An arginine on a target helix stood out at this site, lying within reach of both binder helices that formed the starting interface. The target was the small subunit of nitrite reductase (NAD(P)H) from Micrococcales, or possibly one domain of it.

Target sequence: MSATWIPVCTMADLEVERGRAALIEGEQLALFLLSDGSVRAVSNLDPYSGAHVLSRGIVGSRTLVDGTEAPTISSPLHKQAWDLRTGVVLETQGKDDRSIPVFPVGVDGDRILIRWKETS

Starting 67-residue minibinder: MKMTKKEIKDYAKDTKLLYKNDLEEAIKYLLDIARIYGTLDPEKIRKKGKEYLKQGRIEEFLEELNR

Co-folded model of the target and the binder:
Amino acid sequence: MSATWIPVCTMADLEVERGRAALIEGEQLALFLLSDGSVRAVSNLDPYSGAHVLSRGIVGSRTLVDGTEAPTISSPLHKQAWDLRTGVVLETQGKDDRSIPVFPVGVDGDRILIRWKETS
Amino acid sequence: MKMTKKEIKDYAKDTKLLYKNDLEEAIKYLLDIARIYGTLDPEKIRKKGKEYLKQGRIEEFLEELNR
């Protein structure tokens, strides 16, 4: 099984702690350049609203129950929030758990690459 | 409410990156963004959005929606 790395944008397209939308194979992704220099990629789809808006949400942080800090993204519509590293929902606003897909990110020169799953 | 100037620039950049690959997906994104603001008219996006995007006038369109 081999991984496919797809270039989606450049580092110049990203702004620290602001999201950016990108498209791979018909799926919108949200990319986030964090203050520590890392880049995270998640689905742009807010599973609670059905809207592709997570790139326009608010980047934050949350102290988890084990005391570690997680970078987070909050939906601009209904304020659910997810761990940007894992996609696990951290704030549901009183609804059921709906986690989001996450995607590995690579940087090659100025290019941002996403590890896209293989077609079986 | 209304988009701030910074928000308009952010949305325009997102729209431009999506439009490079798929015009319809860029329109879908704008319709989804309109749900954040009660004053943005989704019918104007459906009627005029493709023309503005094809002309590269994305920021201008967003400012017009914001009026």

That arginine, Arg56, formed a basic patch with target Arg18 and Arg20, facing Asp10 and Asp14 on the binder's first helix. The same helix continued over target Ala21, Ala22 and Leu23, while the second reached target His52, Val53, Pro76 and Leu77. All structures and effects on binding described here were computed from predictions of the interface, not measured.

## Mutant 1: Leu18Ile+Lys20Arg

These first-helix swaps came out ahead of the starting design in the prediction. Binder Ile18 kept leucine's contacts with target Ala21, Leu23 and Gln28, though not Ala22. The binder's new Arg20 hydrogen-bonded to the backbone of target Val8, where lysine had lacked a regular partner. Binder Leu17 also gained target Cys9, and binder Asp22 gained target Leu23. Either swap could have been responsible, and both were carried forward.

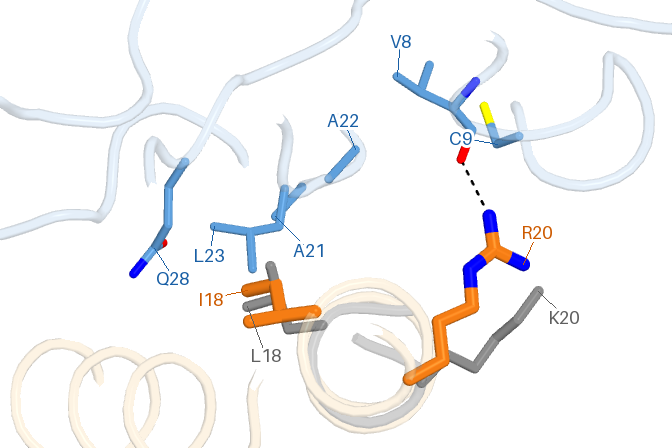
Leu18Ile+Lys20Arg, with old side chains in gray, new ones in orange, and target Val8, Cys9, Ala21, Ala22, Leu23 and Gln28 in blue. Here and below, any dashes link polar atoms that lie close in one sampled model; a bond that most other predictions lack is treated as absent in the text.

## Mutant 2: Arg35Phe

Predicted affinity fell sharply with Arg35Phe in the second helix. Arginine had donated a hydrogen bond to the backbone of target Ser49; with phenylalanine, the binder could not be placed reliably. A rigid ring may have suited this spot less than a flexible, charged chain.

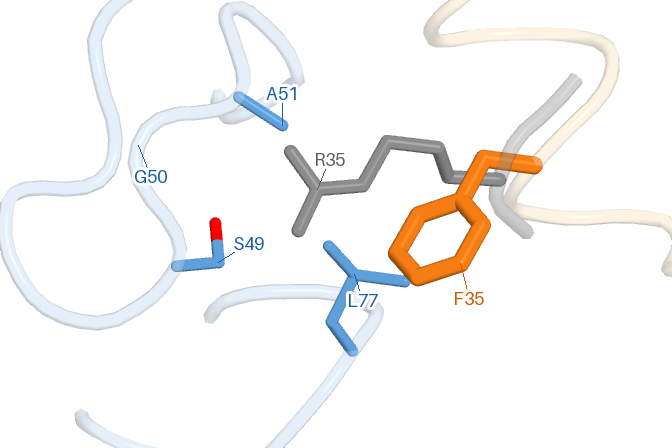
Arg35Phe beside target Ser49, Gly50, Ala51 and Leu77.

## Mutant 3: Asp22Pro+Glu25His+Arg35Leu

The modelled interface deteriorated badly under this triple swap. Pro22, in the binder's loop, lost contact with target Leu23. On the second helix, His25 lay against target Leu23 and Gly26 without glutamate's hydrogen bond to target Gln28, while Leu35 gave up the bond to target Ser49 and only grazed Ala51 and Leu77. No swap could be singled out.

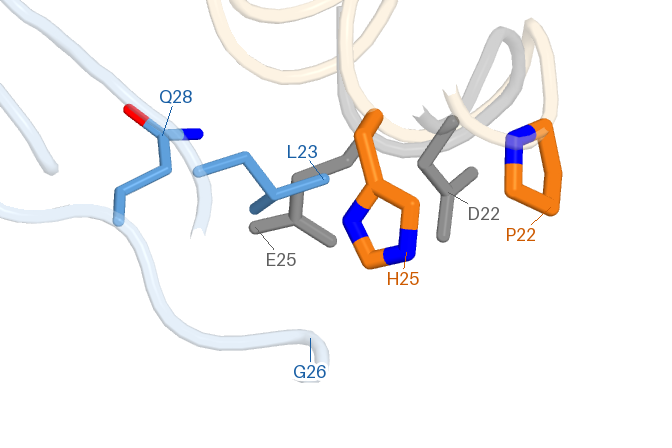
Glu25His and Asp22Pro with target Leu23, Gly26 and Gln28.

## Mutant 4: Ile18Met

Ile18Met made the modelled interaction much weaker. Methionine still met target Ala21 and Gln28 but lost Leu23, and the binder's hydrogen bonds from Asp14 to target Ser55 and from Arg20 to target Val8 disappeared. A branched side chain here may have seated the first helix better.

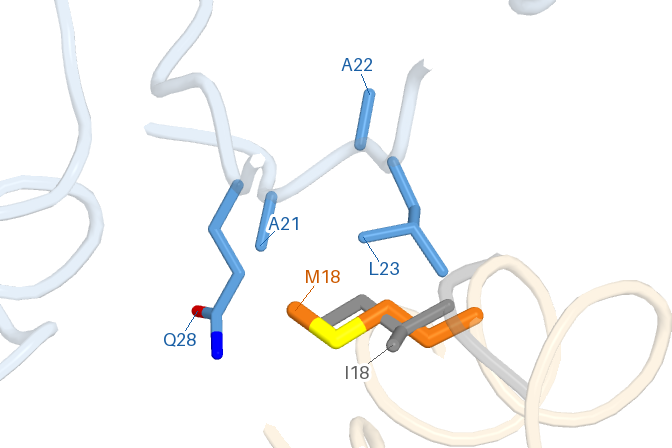
Ile18Met against target Ala21, Ala22, Leu23 and Gln28.

## Mutant 5: Asp32Tyr

In the prediction, Asp32Tyr came out far behind the current lead. This second-helix aspartate had hydrogen-bonded to both the backbone and side chain of target His52, and tyrosine kept only the backbone bond. The binder shifted, and its Asp10 lost the salt bridge to target Arg56, suggesting that making room for the ring disturbed the other helix too.

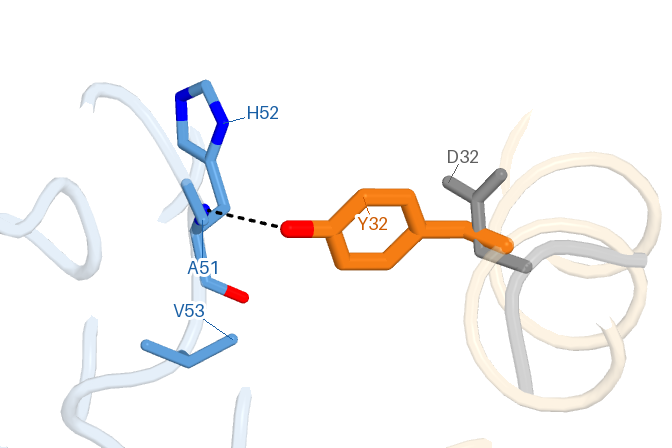
Asp32Tyr near target Ala51, His52 and Val53, with the old binder laid onto the new pose.

## Mutant 6: Asp14Leu+Asp32Glu

Together these swaps brought a steep fall in predicted affinity, and no dependable pose emerged. Binder Asp14 had formed salt bridges with target Arg20 and Arg56 and hydrogen bonds with target Ser55 and the Ala21 backbone, none of which a leucine side chain can make. Binder Glu32 may also have been too long for the bonds to target His52.

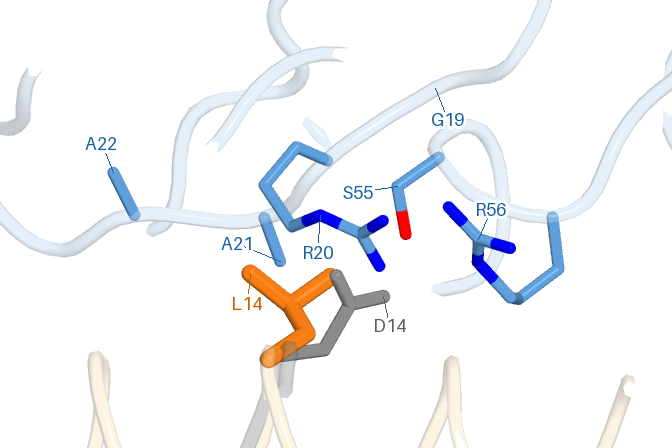
Asp14Leu laid onto the earlier pose, among target Arg20, Ala21, Ser55 and Arg56.

## Mutant 7: Asp10Arg+Tyr29Ile

The modelled interaction got far weaker with this pair, leaving the binder's position uncertain. Binder Asp10 had paired with target Arg18, Arg20 and Arg56, so reversing its charge plausibly turned attraction into repulsion. Replacing Tyr29, which had rested on target Gln28 from the second helix, may have added to the cost.

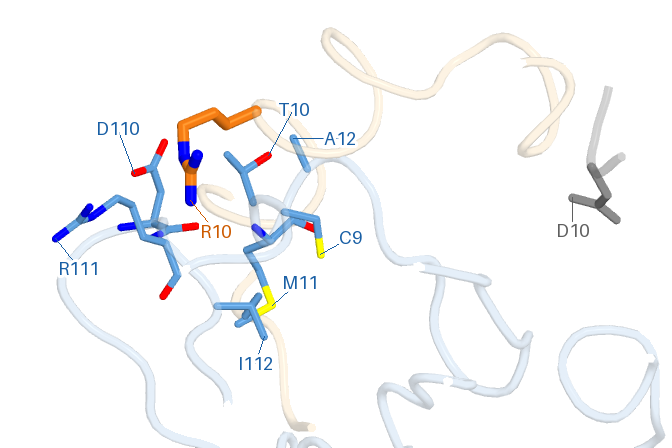
Asp10Arg laid onto the earlier pose, with target Cys9 to Ala12 and Asp110 to Ile112.

## Mutant 8: Ile33Val+Arg35His

This second-helix pair finished far behind in the prediction. Binder Ile33 had only brushed target Val53 and Arg56, and valine made no lasting contact. His35 traded the hydrogen bond to target Ser49 for a glancing contact with Leu77, while binder Leu17 and Lys28 left target Cys9 and His52, respectively. Either shorter side chain may have loosened the fit.

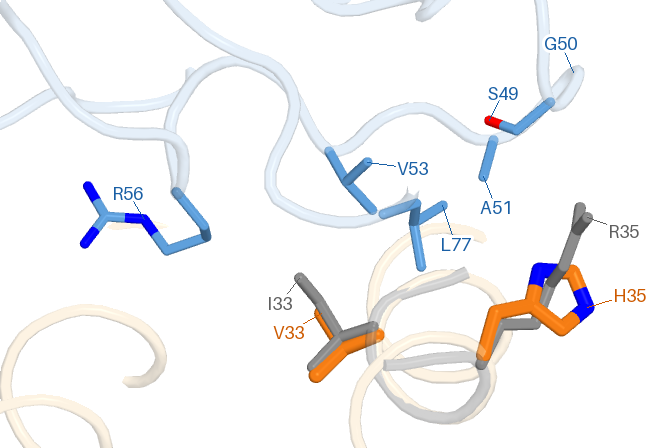
Arg35His and Ile33Val with target Ser49, Val53, Arg56 and Leu77.

## Mutant 9: Asp22Glu

With Asp22Glu in the binder's loop, the modelled interface deteriorated greatly. Glutamate kept both the charge and the contact with target Leu23, although binder Lys28 came away from target His52. The contacts did not explain so large an effect.

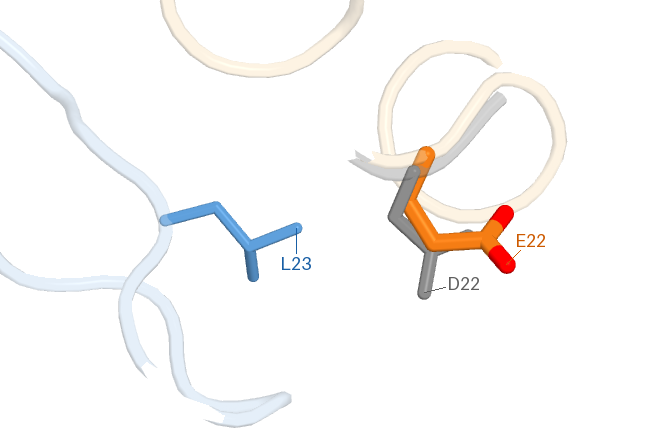
Asp22Glu next to target Leu23.

## Mutant 10: Lys28Tyr

Predicted affinity fell a long way with Lys28Tyr. The second-helix lysine had leaned on target His52, whereas the mutant had no well-defined placement. The broad ring may not have fitted where a slender chain had.

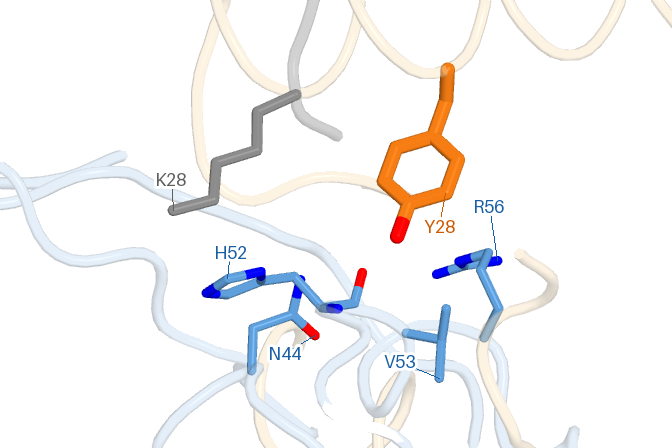
Lys28Tyr laid onto the earlier pose, near target Asn44, His52, Val53 and Arg56.

## Mutant 11: Glu25Leu

Glu25Leu left the modelled interaction much weaker and the pose unresolved. Glutamate had lain against target Leu23 and Gln28 and hydrogen-bonded to the latter. Leucine offered a nonpolar surface but no acceptor, which suggested that the polar tip mattered.

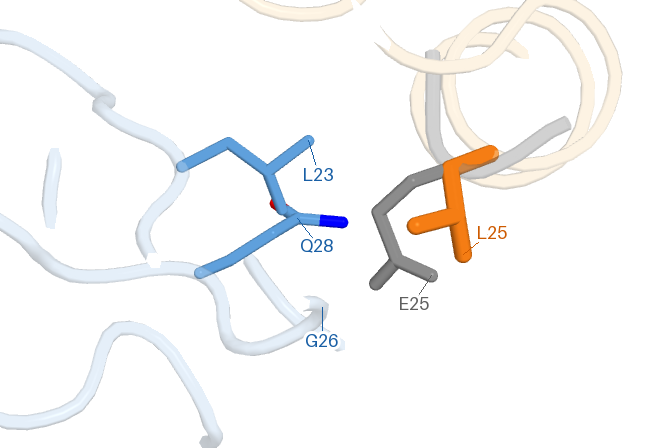
Glu25Leu with target Leu23, Gly26 and Gln28.

## Mutant 12: Tyr11Met

Predicted affinity rose with Tyr11Met in the first helix, and this mutant became the current lead. Methionine rested against target Arg56 as tyrosine had, and binder Lys13 gained a salt bridge to target Glu15. The more flexible side chain may have let the helix settle while still covering the arginine.

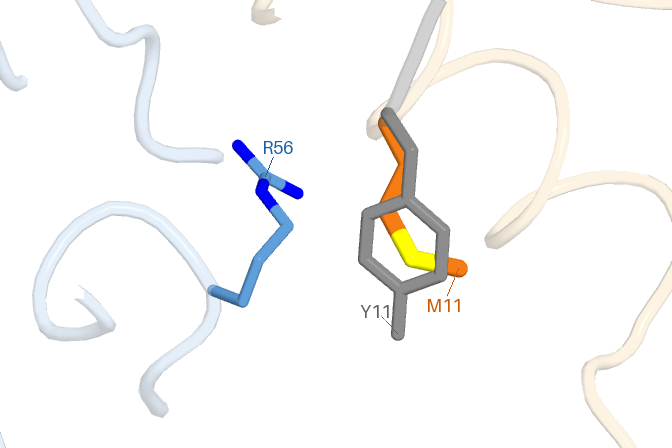
Tyr11Met beside target Arg56.

## Mutant 13: Leu31Ile+Ile33Ala+Thr39Ile

The modelled interface improved, and all three swaps joined the current lead. Binder Ile33 had by then been resting on target Arg56; alanine only skimmed target Val53, and binder Ile36 reached the arginine instead. Binder Ile18 also gained target Ala22. Binder positions 31, in the second helix, and 39, in a loop, had no regular target contact before or after.

A smaller residue 33 may have allowed repacking, but it was not tested alone. Binder Asp10 lost its salt bridge to target Arg20, and binder Arg35 its bond to target Ser49, so neither appeared essential.

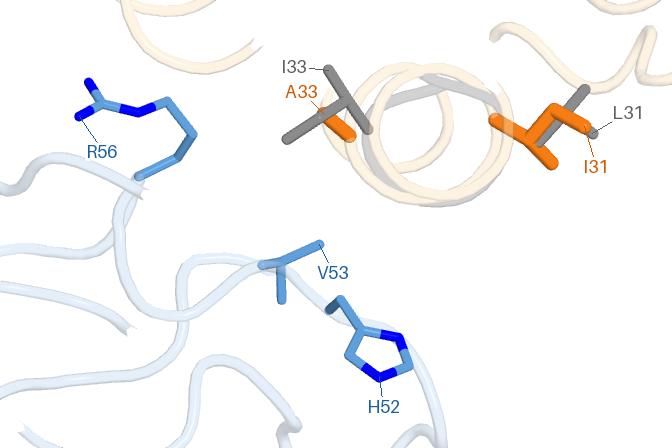
Ile33Ala and Leu31Ile with target His52, Val53 and Arg56.

## Mutant 14: Lys6Trp+Asp14Trp

These first-helix tryptophans came out far behind the current lead in the prediction, with no trustworthy pose. They removed the charges that had paired binder Lys6 with target Glu15 and binder Asp14 with target Arg20 and Arg56. Lost pairing or added bulk at either position could have been responsible.

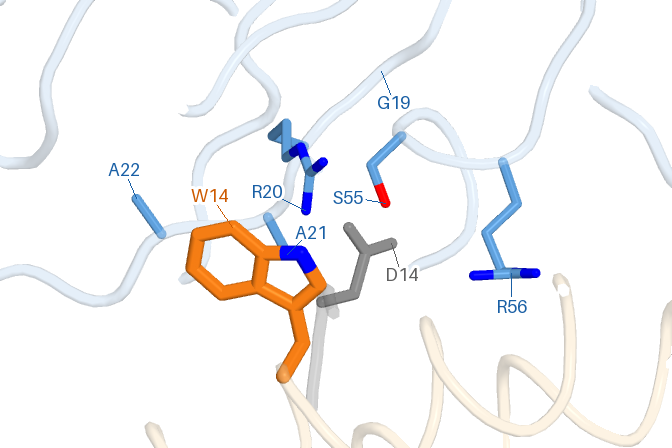
Asp14Trp among target Arg20, Ala21, Ser55 and Arg56.

## Mutant 15: Lys13Ile+Glu25Leu+Ile36Arg

A large fall in predicted affinity followed these swaps, and the binder's placement became unclear. Binder Lys13 had paired with target Glu15, and Glu25Leu had already fared poorly alone. Binder Ile36 had nestled against target Val53, Arg56, Pro76 and Leu77, a largely nonpolar, positively charged spot that probably suited arginine badly.

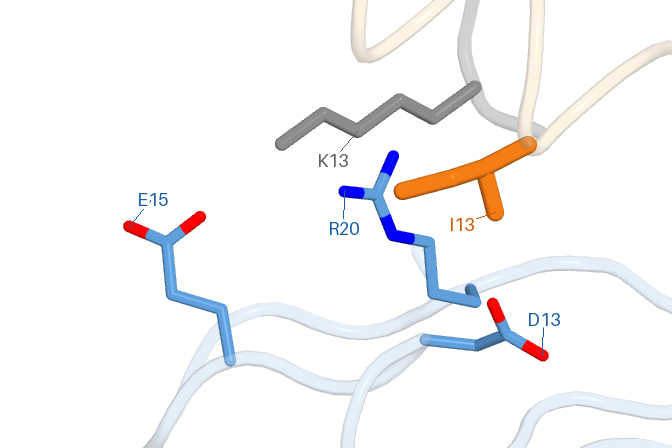
Lys13Ile with target Asp13, Glu15 and Arg20.

## Mutant 16: Asp14Arg+Arg35Leu

The modelled interface deteriorated severely with this pair, and no reliable arrangement was found. Binder Arg14 put a positive charge where aspartate had bridged target Arg20 and Arg56, making repulsion a likely cause. The effect of replacing binder Arg35, by then lying on target Leu77, could not be separated.

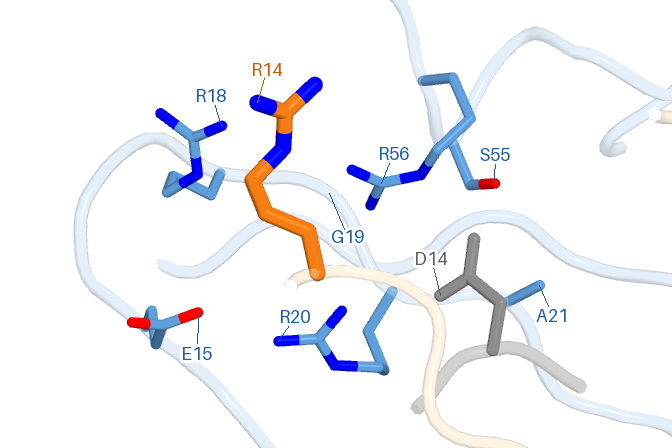
Asp14Arg laid onto the earlier pose, near target Arg18, Arg20, Ser55 and Arg56.

## Mutant 17: Asp10Arg+Ile18Trp+Asn21Phe

These first-helix swaps made the modelled interaction far weaker. Binder Arg10 hydrogen-bonded to the backbone of target Gly19 but faced like charges in target Arg18 and Arg56, formerly salt-bridge partners. Binder Trp18 kept target Ala22 and Leu23 while losing Ala21 and Gln28, and binder Phe21 lost asparagine's faint contact with target Leu23. Both repulsion and bulk may have contributed.

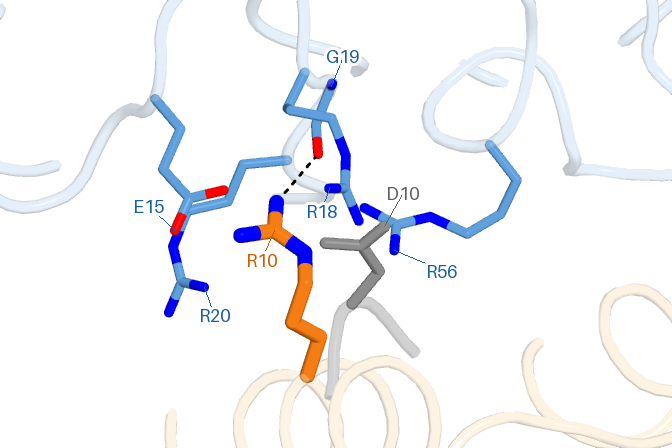
Asp10Arg with target Glu15, Arg18, Gly19, Arg20 and Arg56.

## Mutant 18: Arg35Val+Ile36Val

Predicted affinity fell heavily with these second-helix valines. Binder Val35 scarcely reached target Leu77, and Val36 kept target Val53, Pro76 and Leu77 but lost Arg56. Binder Asp10 regained its salt bridge to target Arg20, which apparently did not offset the thinner packing.

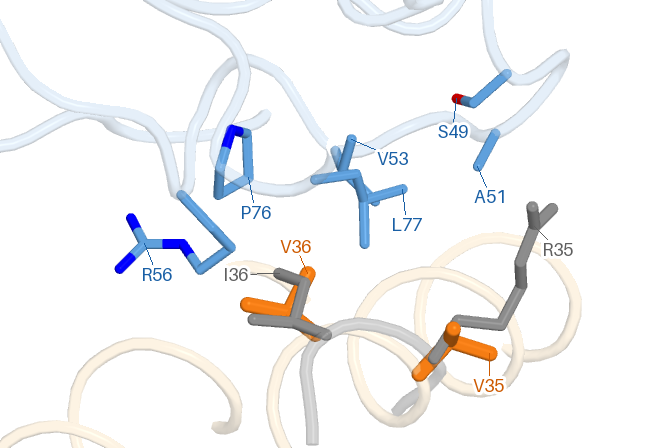
Ile36Val and Arg35Val with target Val53, Arg56, Pro76 and Leu77.

## The final design

The best design was mutant 13, which carried Tyr11Met+Leu18Ile+Lys20Arg+Leu31Ile+Ile33Ala+Thr39Ile. It came out far ahead of the start in the prediction, with a confidently modelled interface.

Final sequence: MKMTKKEIKDMAKDTKLIYRNDLEEAIKYLIDAARIYGILDPEKIRKKGKEYLKQGRIEEFLEELNR

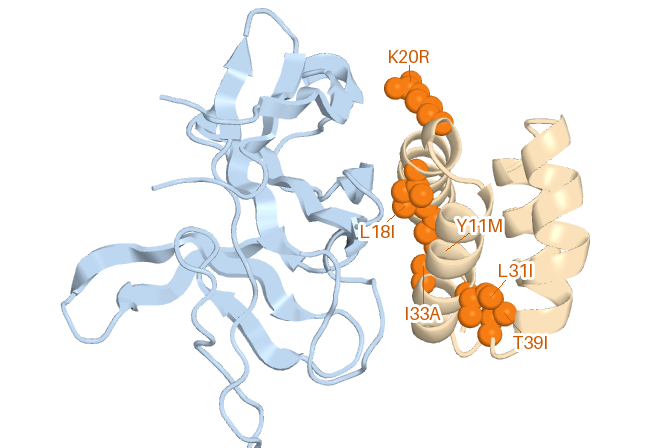
The final complex, with the target in pale blue, the binder in pale orange, and side chains that differ from the start as orange spheres.

## What the target wanted

The predictions favored aspartates at binder positions 10 and 14, facing the target's Arg18, Arg20 and Arg56. Every mutant replacing either fared much worse, though each carried other swaps too. Single swaps supported keeping binder Glu25 for its hydrogen bond to target Gln28, binder Asp32 and Lys28 beside target His52, and, for unclear reasons, Asp22 in the binder's loop.

Around these polar contacts, the predictions favored medium-sized hydrophobic side chains: binder Met11 on target Arg56, Ile18 on the target's Ala21 to Leu23 strand, and Ile36 against target Val53, Arg56, Pro76 and Leu77. Alanine was accommodated at binder position 33, and every lead retained Arg35, even as its contacts changed. The changes to avoid, by these predictions, were positive charge facing the target's arginines, nonpolar replacements for the binder's hydrogen-bonding acids, methionine at binder position 18, and aromatic rings at binder positions 28, 32 and 35.